# Reading a minibinder interface on a class I fumarate hydratase

The target is an aerobic class I fumarate hydratase from Bacillota, possibly just one domain of it. Its site combines strands, neighboring loops and a few helical residues, and the binder is a 69-residue miniprotein.

Target sequence: MDYRLCVPVPQSDLAMLRAGDVVRLSGTIYTARDAAHARFAALLQNGEPLPVPKGACIYYAGPCPAAPGEVIGPCGPTTSKRMDAYTPALIDYGIRQLIGKGARAAAVNEAMRGRAVHFSATGGAGMLYASRITQCELVAFEDLGAEAVYRLTVEEFPVVVSFDLAGRDIYQRG

Starting binder: GIEIVSDDSDMYRMFYSFAVSNVSNPDDFSLSPDGIHVPDSEIESWSEEDRREFEVFRRVFRRWARRRR

The two are predicted to dock like this:
């Protein structure tokens, strides 16, 4: 199927998605990659609040600097498996949508089952994704530069469902 | 809520981006409703991870394109 969804996506809408579905996301997503995830882990370990809300969508990206007059530079994903060690704790926290590329470890897939959906984006489409970002706001970890947490407003941001709530996985092939 | 989308241009651009990001000879590339076609010699030059990602998205594209007919 080919869908348009509001993000953050309600659980009832997430439950309708199947791996292989094509989706256009509109709403709010948060960027975070390696260094930001290490900070999330430290905050969780200390019982401190995260700079992303429960139910949020995390996009595994570090945006390039914007050219003058642009909201953001090219903004393609990094490889999702780089965040595997952190992801189960983030799902326990309440993260429900993840955007990145590539397969996840079995432990991450098990943590996602029934709770979170993984969307795959393509690194080659960084300019397409930048064209769909209408606002970019620094939220946390300013010292991390491109790896800081940014809140993005997106419109018609195209992705593929790669892991659905039933545990179907486009990267699993017999 | 979920909405059924009828505009195909973004999806072709996304799938096109997968196809061209790894192709050294674009004259051998083709993208049509029947599939994404790249010579085996190009695919064989890619990393195993890139090759696997491409094959997954080739399958997704083919299924998506057939539903649009």
């Amino acid at each position: 199927m080919d869908y348009r969804l509001c993000v953050p996506v309600p659980q009832s809408d997430l439950a309708m998605l199947r791996a292989g579905d094509v989706v256009r996301l509109s709403g709010t997503i948060y960027t975070a990659r390696d260094a930001a995830h290490a900070r999330f882990a430290a905050l969780l370990q200390n019982g401190e609040p995260l700079p992303v809300p429960k139910g949020a969508c995390i996009y595994y990206a570090g945006p390039c600097p914007a050219a003058p007059g642009e909201v953001i530079g090219p903004c393609g994903p990094t490889t999702s498996k780089r965040m595997d060690a952190y992801t189960p704790a983030l799902i326990d926290y309440g993260i429900r949508q993840l955007i990145g590329k590539g397969a996840r470890a079995a432990a991450v897939n098990e943590a996602m089952r029934g709770r979170a959906v993984h969307f795959s984006a393509t690194g080659g489409a960084g300019m397409l994704y930048a064209s769909r970002i209408t606002q970019c706001e620094l939220v946390a970890f300013e010292d991390l530069g491109a790896e800081a947490v940014y809140r993005l407003t997106v419109e018609e941001f195209p992705v593929v469902v790669s892991f659905d709530l039933a545990g179907r996985d486009i990267y699993q092939r017999g | 809520g979920i909405e059924i989308v009828s505009d195909d241009s973004d999806m072709y651009r996304m799938f096109y981006s997968f196809a061209v990001s790894n192709v050294s000879n674009p004259d051998d590339f083709s993208l049509s409703p029947d599939g994404i076609h790249v010579p085996d010699s190009e695919i064989e030059s890619w990393s195993e991870e890139d090759r696997r990602e491409f094959e997954v998205f080739r399958r997704v594209f083919r299924r998506w394109a057939r539903r649009r007919r």

All structures and binding effects described here come from computer prediction, not bench measurements. Every swap is in the binder, and each trial is compared with the template, the best design up to that point.

## D10P

What happens when D10, in helix 1, becomes proline?

Predicted binding is stronger. D10 forms salt bridges with target R24 and R132 but sits near the like charge of E156. P10 packs against target R24 and P158, while the binder's I2 loses contacts. Nonpolar packing without the repulsion may outweigh the lost bridges. D10P enters the template.

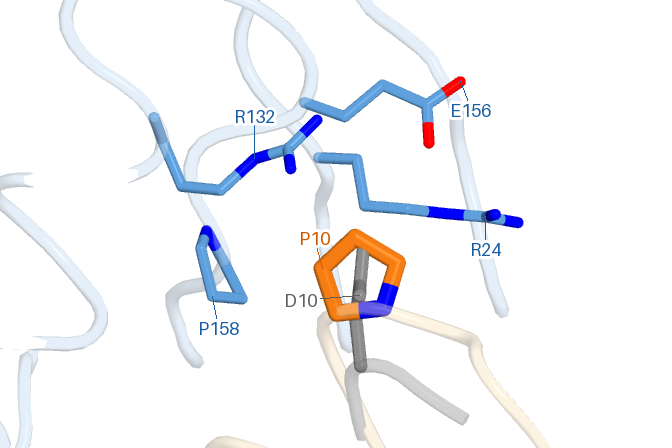
D10P beside target R24, R132, E156 and P158, with the old side chain gray, the new one orange and target residues blue. Dashes in these pictures mark polar contacts in a single prediction; only those that persist from model to model count as bonds in the text.

## R13Q+M14H+S17Q

How does helix 1 fare with these three polar replacements?

The predicted effect is strongly negative. In the template, R13 rests on target L128, M14 on T122 and P158, and S17 on A125. The variant cannot be placed reliably. Polar groups may suit this largely nonpolar surface poorly, but no single swap can be blamed.

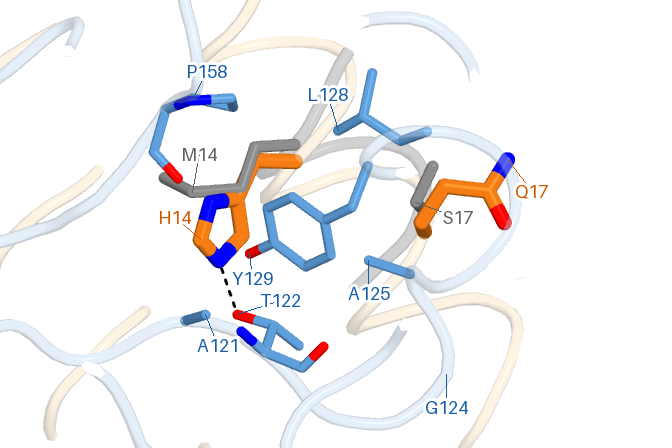
M14H and S17Q near target T122, A125, L128 and P158.

## R13L+F57H+W64K

What follows from leucine at 13 and two replaced aromatics in helix 3?

Predicted binding is far weaker. Besides R13's contact with target L128, the swaps affect F57, which packs on target S120, T122 and V160, and W64, which covers V22 and hydrogen-bonds to D2. The new arrangement is uncertain, though losing large hydrophobic rings is a plausible cause.

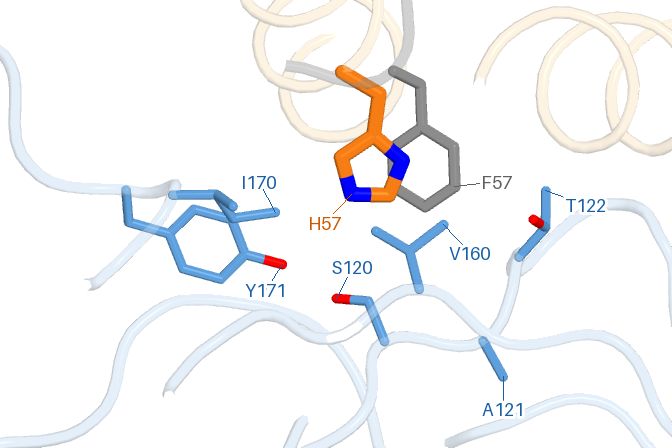
F57H near target S120, T122 and V160.

## S21A+F57L

Can alanine and leucine stand in at 21 and 57?

The pair weakens predicted binding. Residue 21 only grazes target G124 either way. L57 holds none of F57's contacts steadily, and the binder's M14 loses target T122. Leucine may lack the ring's reach, although the swaps are not tested separately.

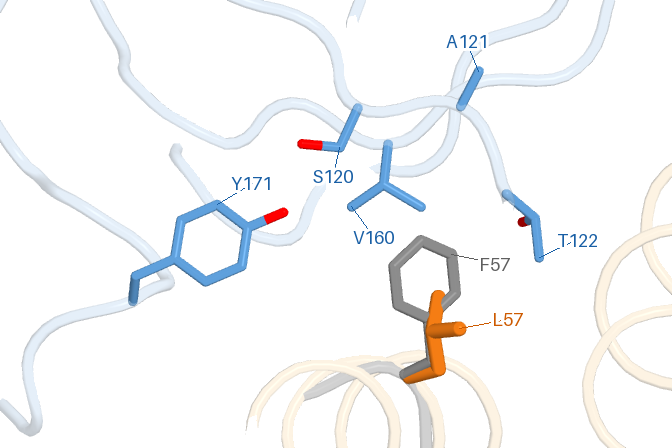
F57L near target S120, T122 and V160.

## R13L+M14W+V60Y

What does leucine at 13 do alongside aromatics at 14 and 60?

The trio has a large negative predicted effect. The template sets R13 against target L128, M14 against T122 and P158, and V60 against V160. No dependable placement emerges for the variant, so crowding by the larger rings is only a possibility.

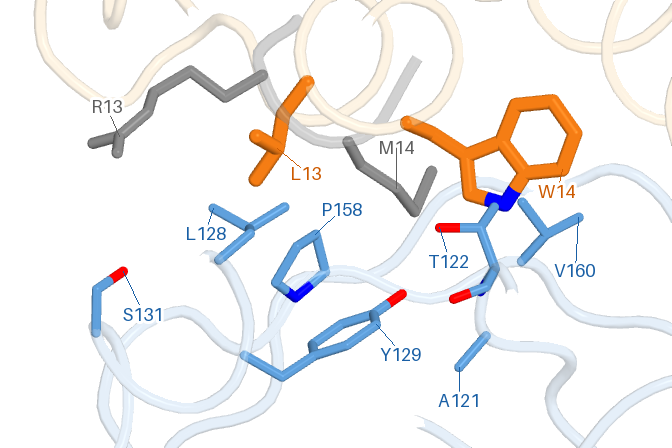
M14W and R13L laid onto the template's pose, near target T122, L128 and P158.

## E53F

How does phenylalanine compare with glutamate at this helix 3 position?

Predicted binding becomes much weaker. E53 packs against and hydrogen-bonds to target Y171. Phenylalanine cannot make that bond and adds bulk; either could matter, as the variant's position on the target is unresolved.

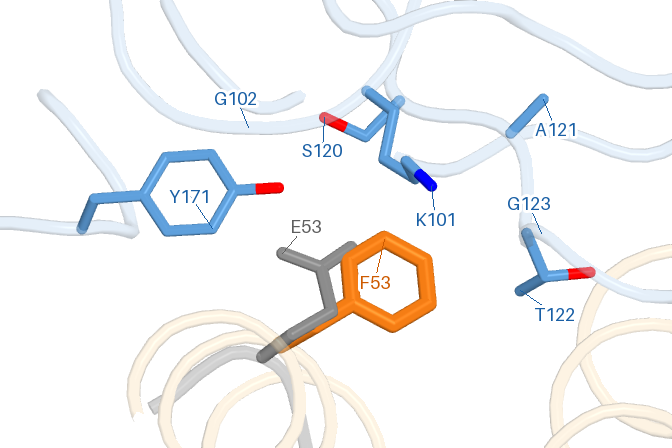
E53F laid onto the template's pose, near target K101, G102 and Y171.

## M11L+W64N

What comes of leucine in helix 1 and asparagine in helix 3?

The predicted effect is negative. M11 spans target V22, R24 and P158, whereas L11 reaches only V22. N64 merely brushes target M1, G20 and V22, without W64's hydrogen bond to D2, and the binder's F18 loses target T122. Thinner packing probably contributes.

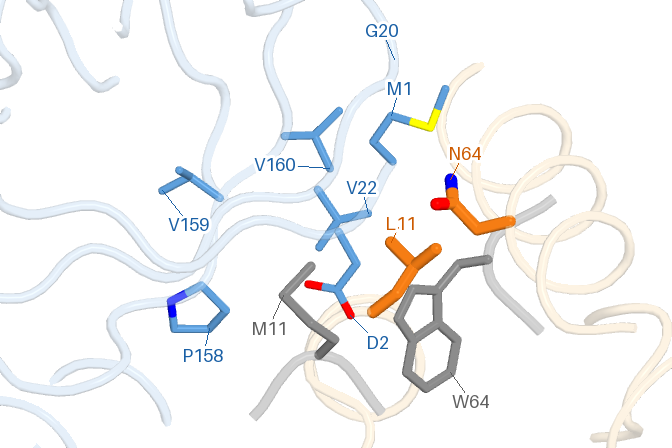
M11L and W64N near target D2, V22 and P158.

## R67K

Does it matter which basic residue sits late in helix 3?

Predicted binding is essentially unchanged. R67 packs on target M1, while K67 keeps the charge but hardly reaches it. That contact seems to count for little, and the template retains R67.

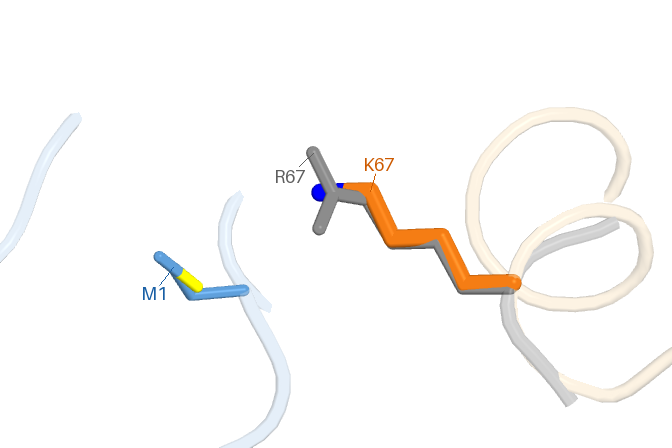
R67K beside target M1.

## P10E

What does glutamate do in place of the proline?

It makes predicted binding weaker. E10 packs on target R24 and R132 and forms a salt bridge with R132, but gives up P158. The binder's I2 regains some contacts. Both acids tried here trail proline, suggesting that its compact ring suits this spot better than a charge pair.

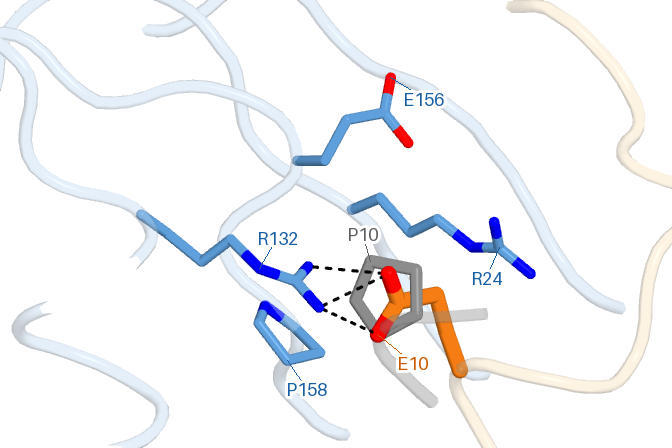
P10E among target R24, R132, E156 and P158.

## S21V+E49Q+R63N

What is the result of changing 21 in helix 1 with 49 and 63 in helix 3?

The predicted effect is sharply negative. The original residues make only glancing contacts: S21 with target G123 and G124, E49 with K81, and R63 with G20. The variant has no trustworthy placement, and these light contacts do not explain so large a drop.

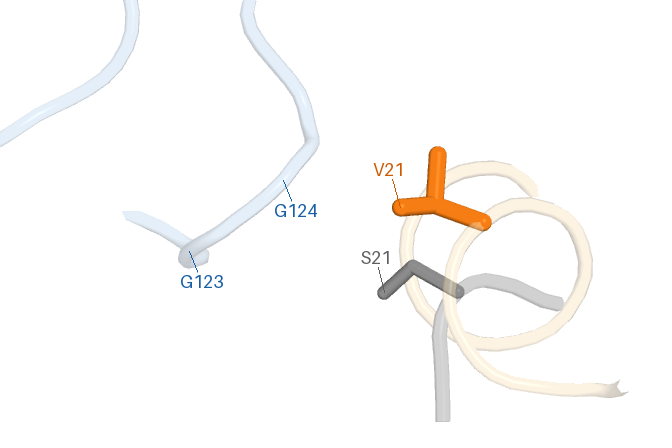
S21V beside target G123 and G124.

## P10F+F18I+R59L

How do these three hydrophobic replacements fare?

Together they give weaker predicted binding. F10 packs on target R24, R132 and P158, and I18 keeps T122, but L59 loses R59's hydrogen bond to the target I170 backbone. Binder M11 and R13 also shed contacts, although E53 gains a bond to target G102. The bulky F10 may displace its neighbors.

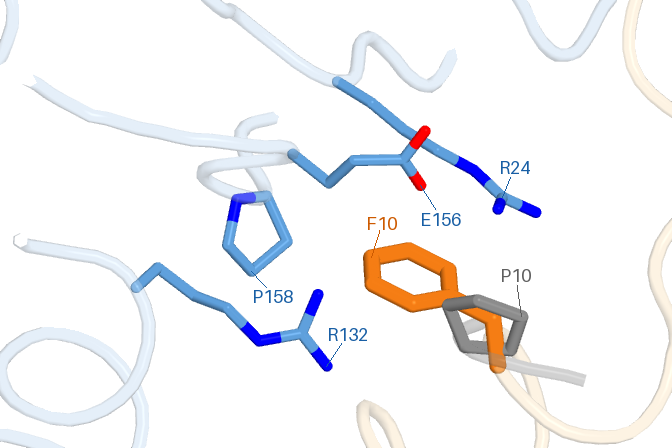
P10F with the old binder laid onto the new pose, near target R24, R132, E156 and P158.

## R52I+V56A

What happens with isoleucine and alanine a turn apart in helix 3?

The predicted effect is positive. R52 only skims target Y171, while I52 packs against it. A56 preserves V56's contacts with target I170 and Y171. Binder V60 gains target G20, while M14 and F57 lose T122. A hydrophobic group beside a smaller neighbor may fit the tyrosine better. Both swaps carry forward.

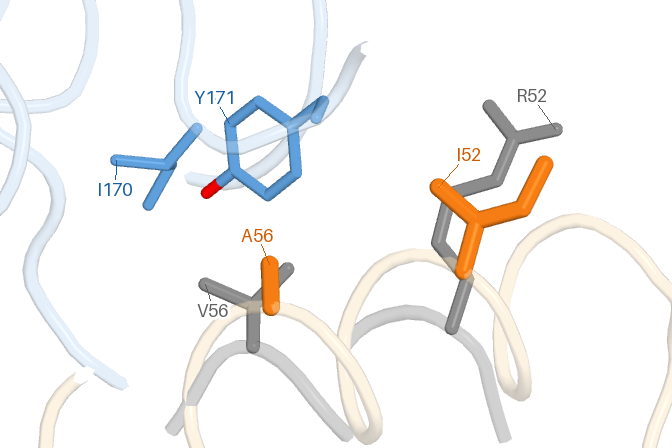
R52I and V56A beside target I170 and Y171.

## M11V+V20A+S21E

How does helix 1 respond to two smaller side chains and a glutamate?

Predicted binding grows stronger. V11 keeps target V22 and R24 but loses V23 and P158, and position 20 has no lasting contact before or after. Where S21 made faint contact, E21 packs on target G123 and G124 and hydrogen-bonds to the G124 backbone. Binder F57 also gains target I170. The new bond may help, but credit belongs to the set, and all three join the template.

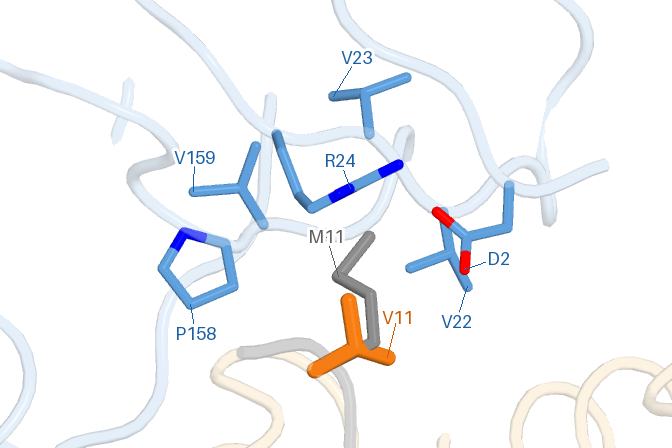
M11V near target V22, V23, R24 and P158.

## M14L+I52T+E53P

What follows from leucine at 14, threonine at 52 and proline at 53?

Predicted binding ends up far weaker. In the template, M14 packs on target P158 and V159, I52 on Y171, and E53 on K101 and Y171. The variant's contacts cannot be read with confidence. Proline could distort helix 3, though the other swaps may contribute.

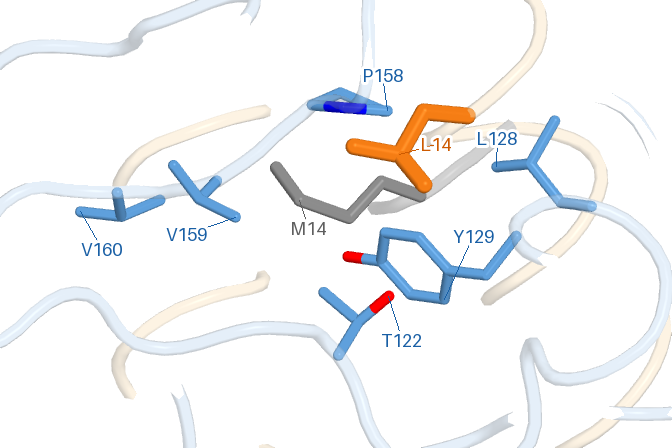
M14L near target P158 and V159.

## R13L+E21Q+F57Y

What if leucine at 13 accompanies an amide at 21 and tyrosine at 57?

The combination has a negative predicted effect. L13 still packs on target L128. Q21 keeps the bond to target G124 but loses E21's packing. Y57 only grazes target S120, T122 and V160, where F57 sits snugly, perhaps because its hydroxyl is hard to accommodate.

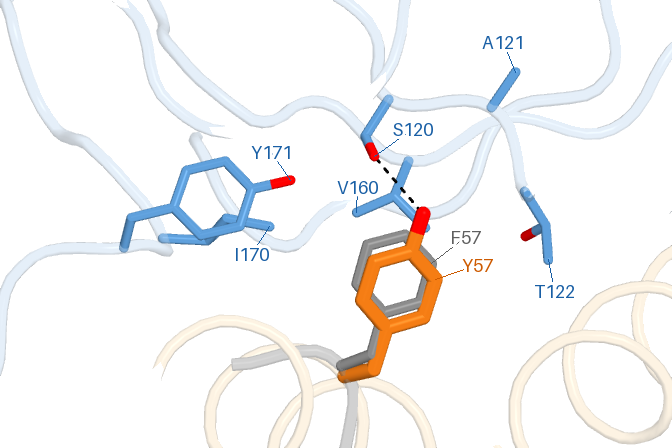
F57Y near target S120, T122, V160 and I170.

## F18M+R67E

What do methionine at 18 and a reversed charge at 67 do?

The predicted effect is about neutral. M18 packs on target T122 as F18 does, and E67 turns a faint contact into a hydrogen bond to the target M1 backbone. Binder E53 gains a salt bridge with target K101, while F57 loses I170. Gains and losses may cancel, and neither swap is kept.

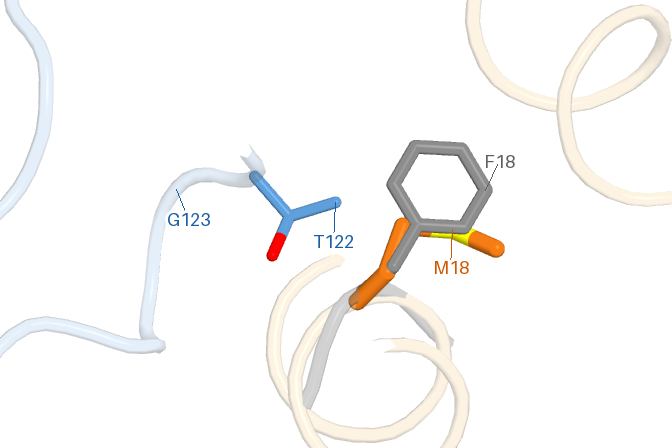
F18M beside target T122 and G123.

## The overall best design

The best design carries D10P+M11V+V20A+S21E+R52I+V56A. Its predicted binding is far stronger than the starting binder's, and its interface is modelled with confidence.

Final binder: GIEIVSDDSPVYRMFYSFAAENVSNPDDFSLSPDGIHVPDSEIESWSEEDRIEFEAFRRVFRRWARRRR

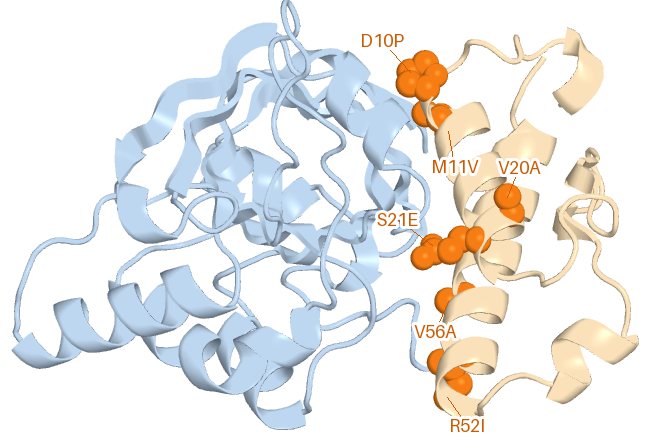
The final complex, with the target pale blue, the binder pale orange and side chains that differ from the start as orange spheres.

## What the predictions favor

Along helix 1, the predictions favor compact nonpolar residues against the target's strands: P10 on P158, V11 on V22 and R24, and M14 on P158 and V159. Binder position 18 appears to accept phenylalanine or methionine against target T122, and glutamate at 21 reaches the target G124 backbone.

Along helix 3, they favor hydrophobic I52 and small A56 against target Y171, with E53 beside K101 and Y171. F57 and V60 cover target V160, W64 lies on V22 and bonds to D2, and R59 bonds to the I170 backbone. Binder E49 and R68 pair with target K81 and D2, respectively, while position 67 seems tolerant.

The clearest things to avoid are an acid at binder position 10 and phenylalanine at 53. Every variant replacing M14, F57 or W64 also has weaker predicted binding, but each includes other swaps, so keeping those residues is a sensible precaution rather than a proven requirement.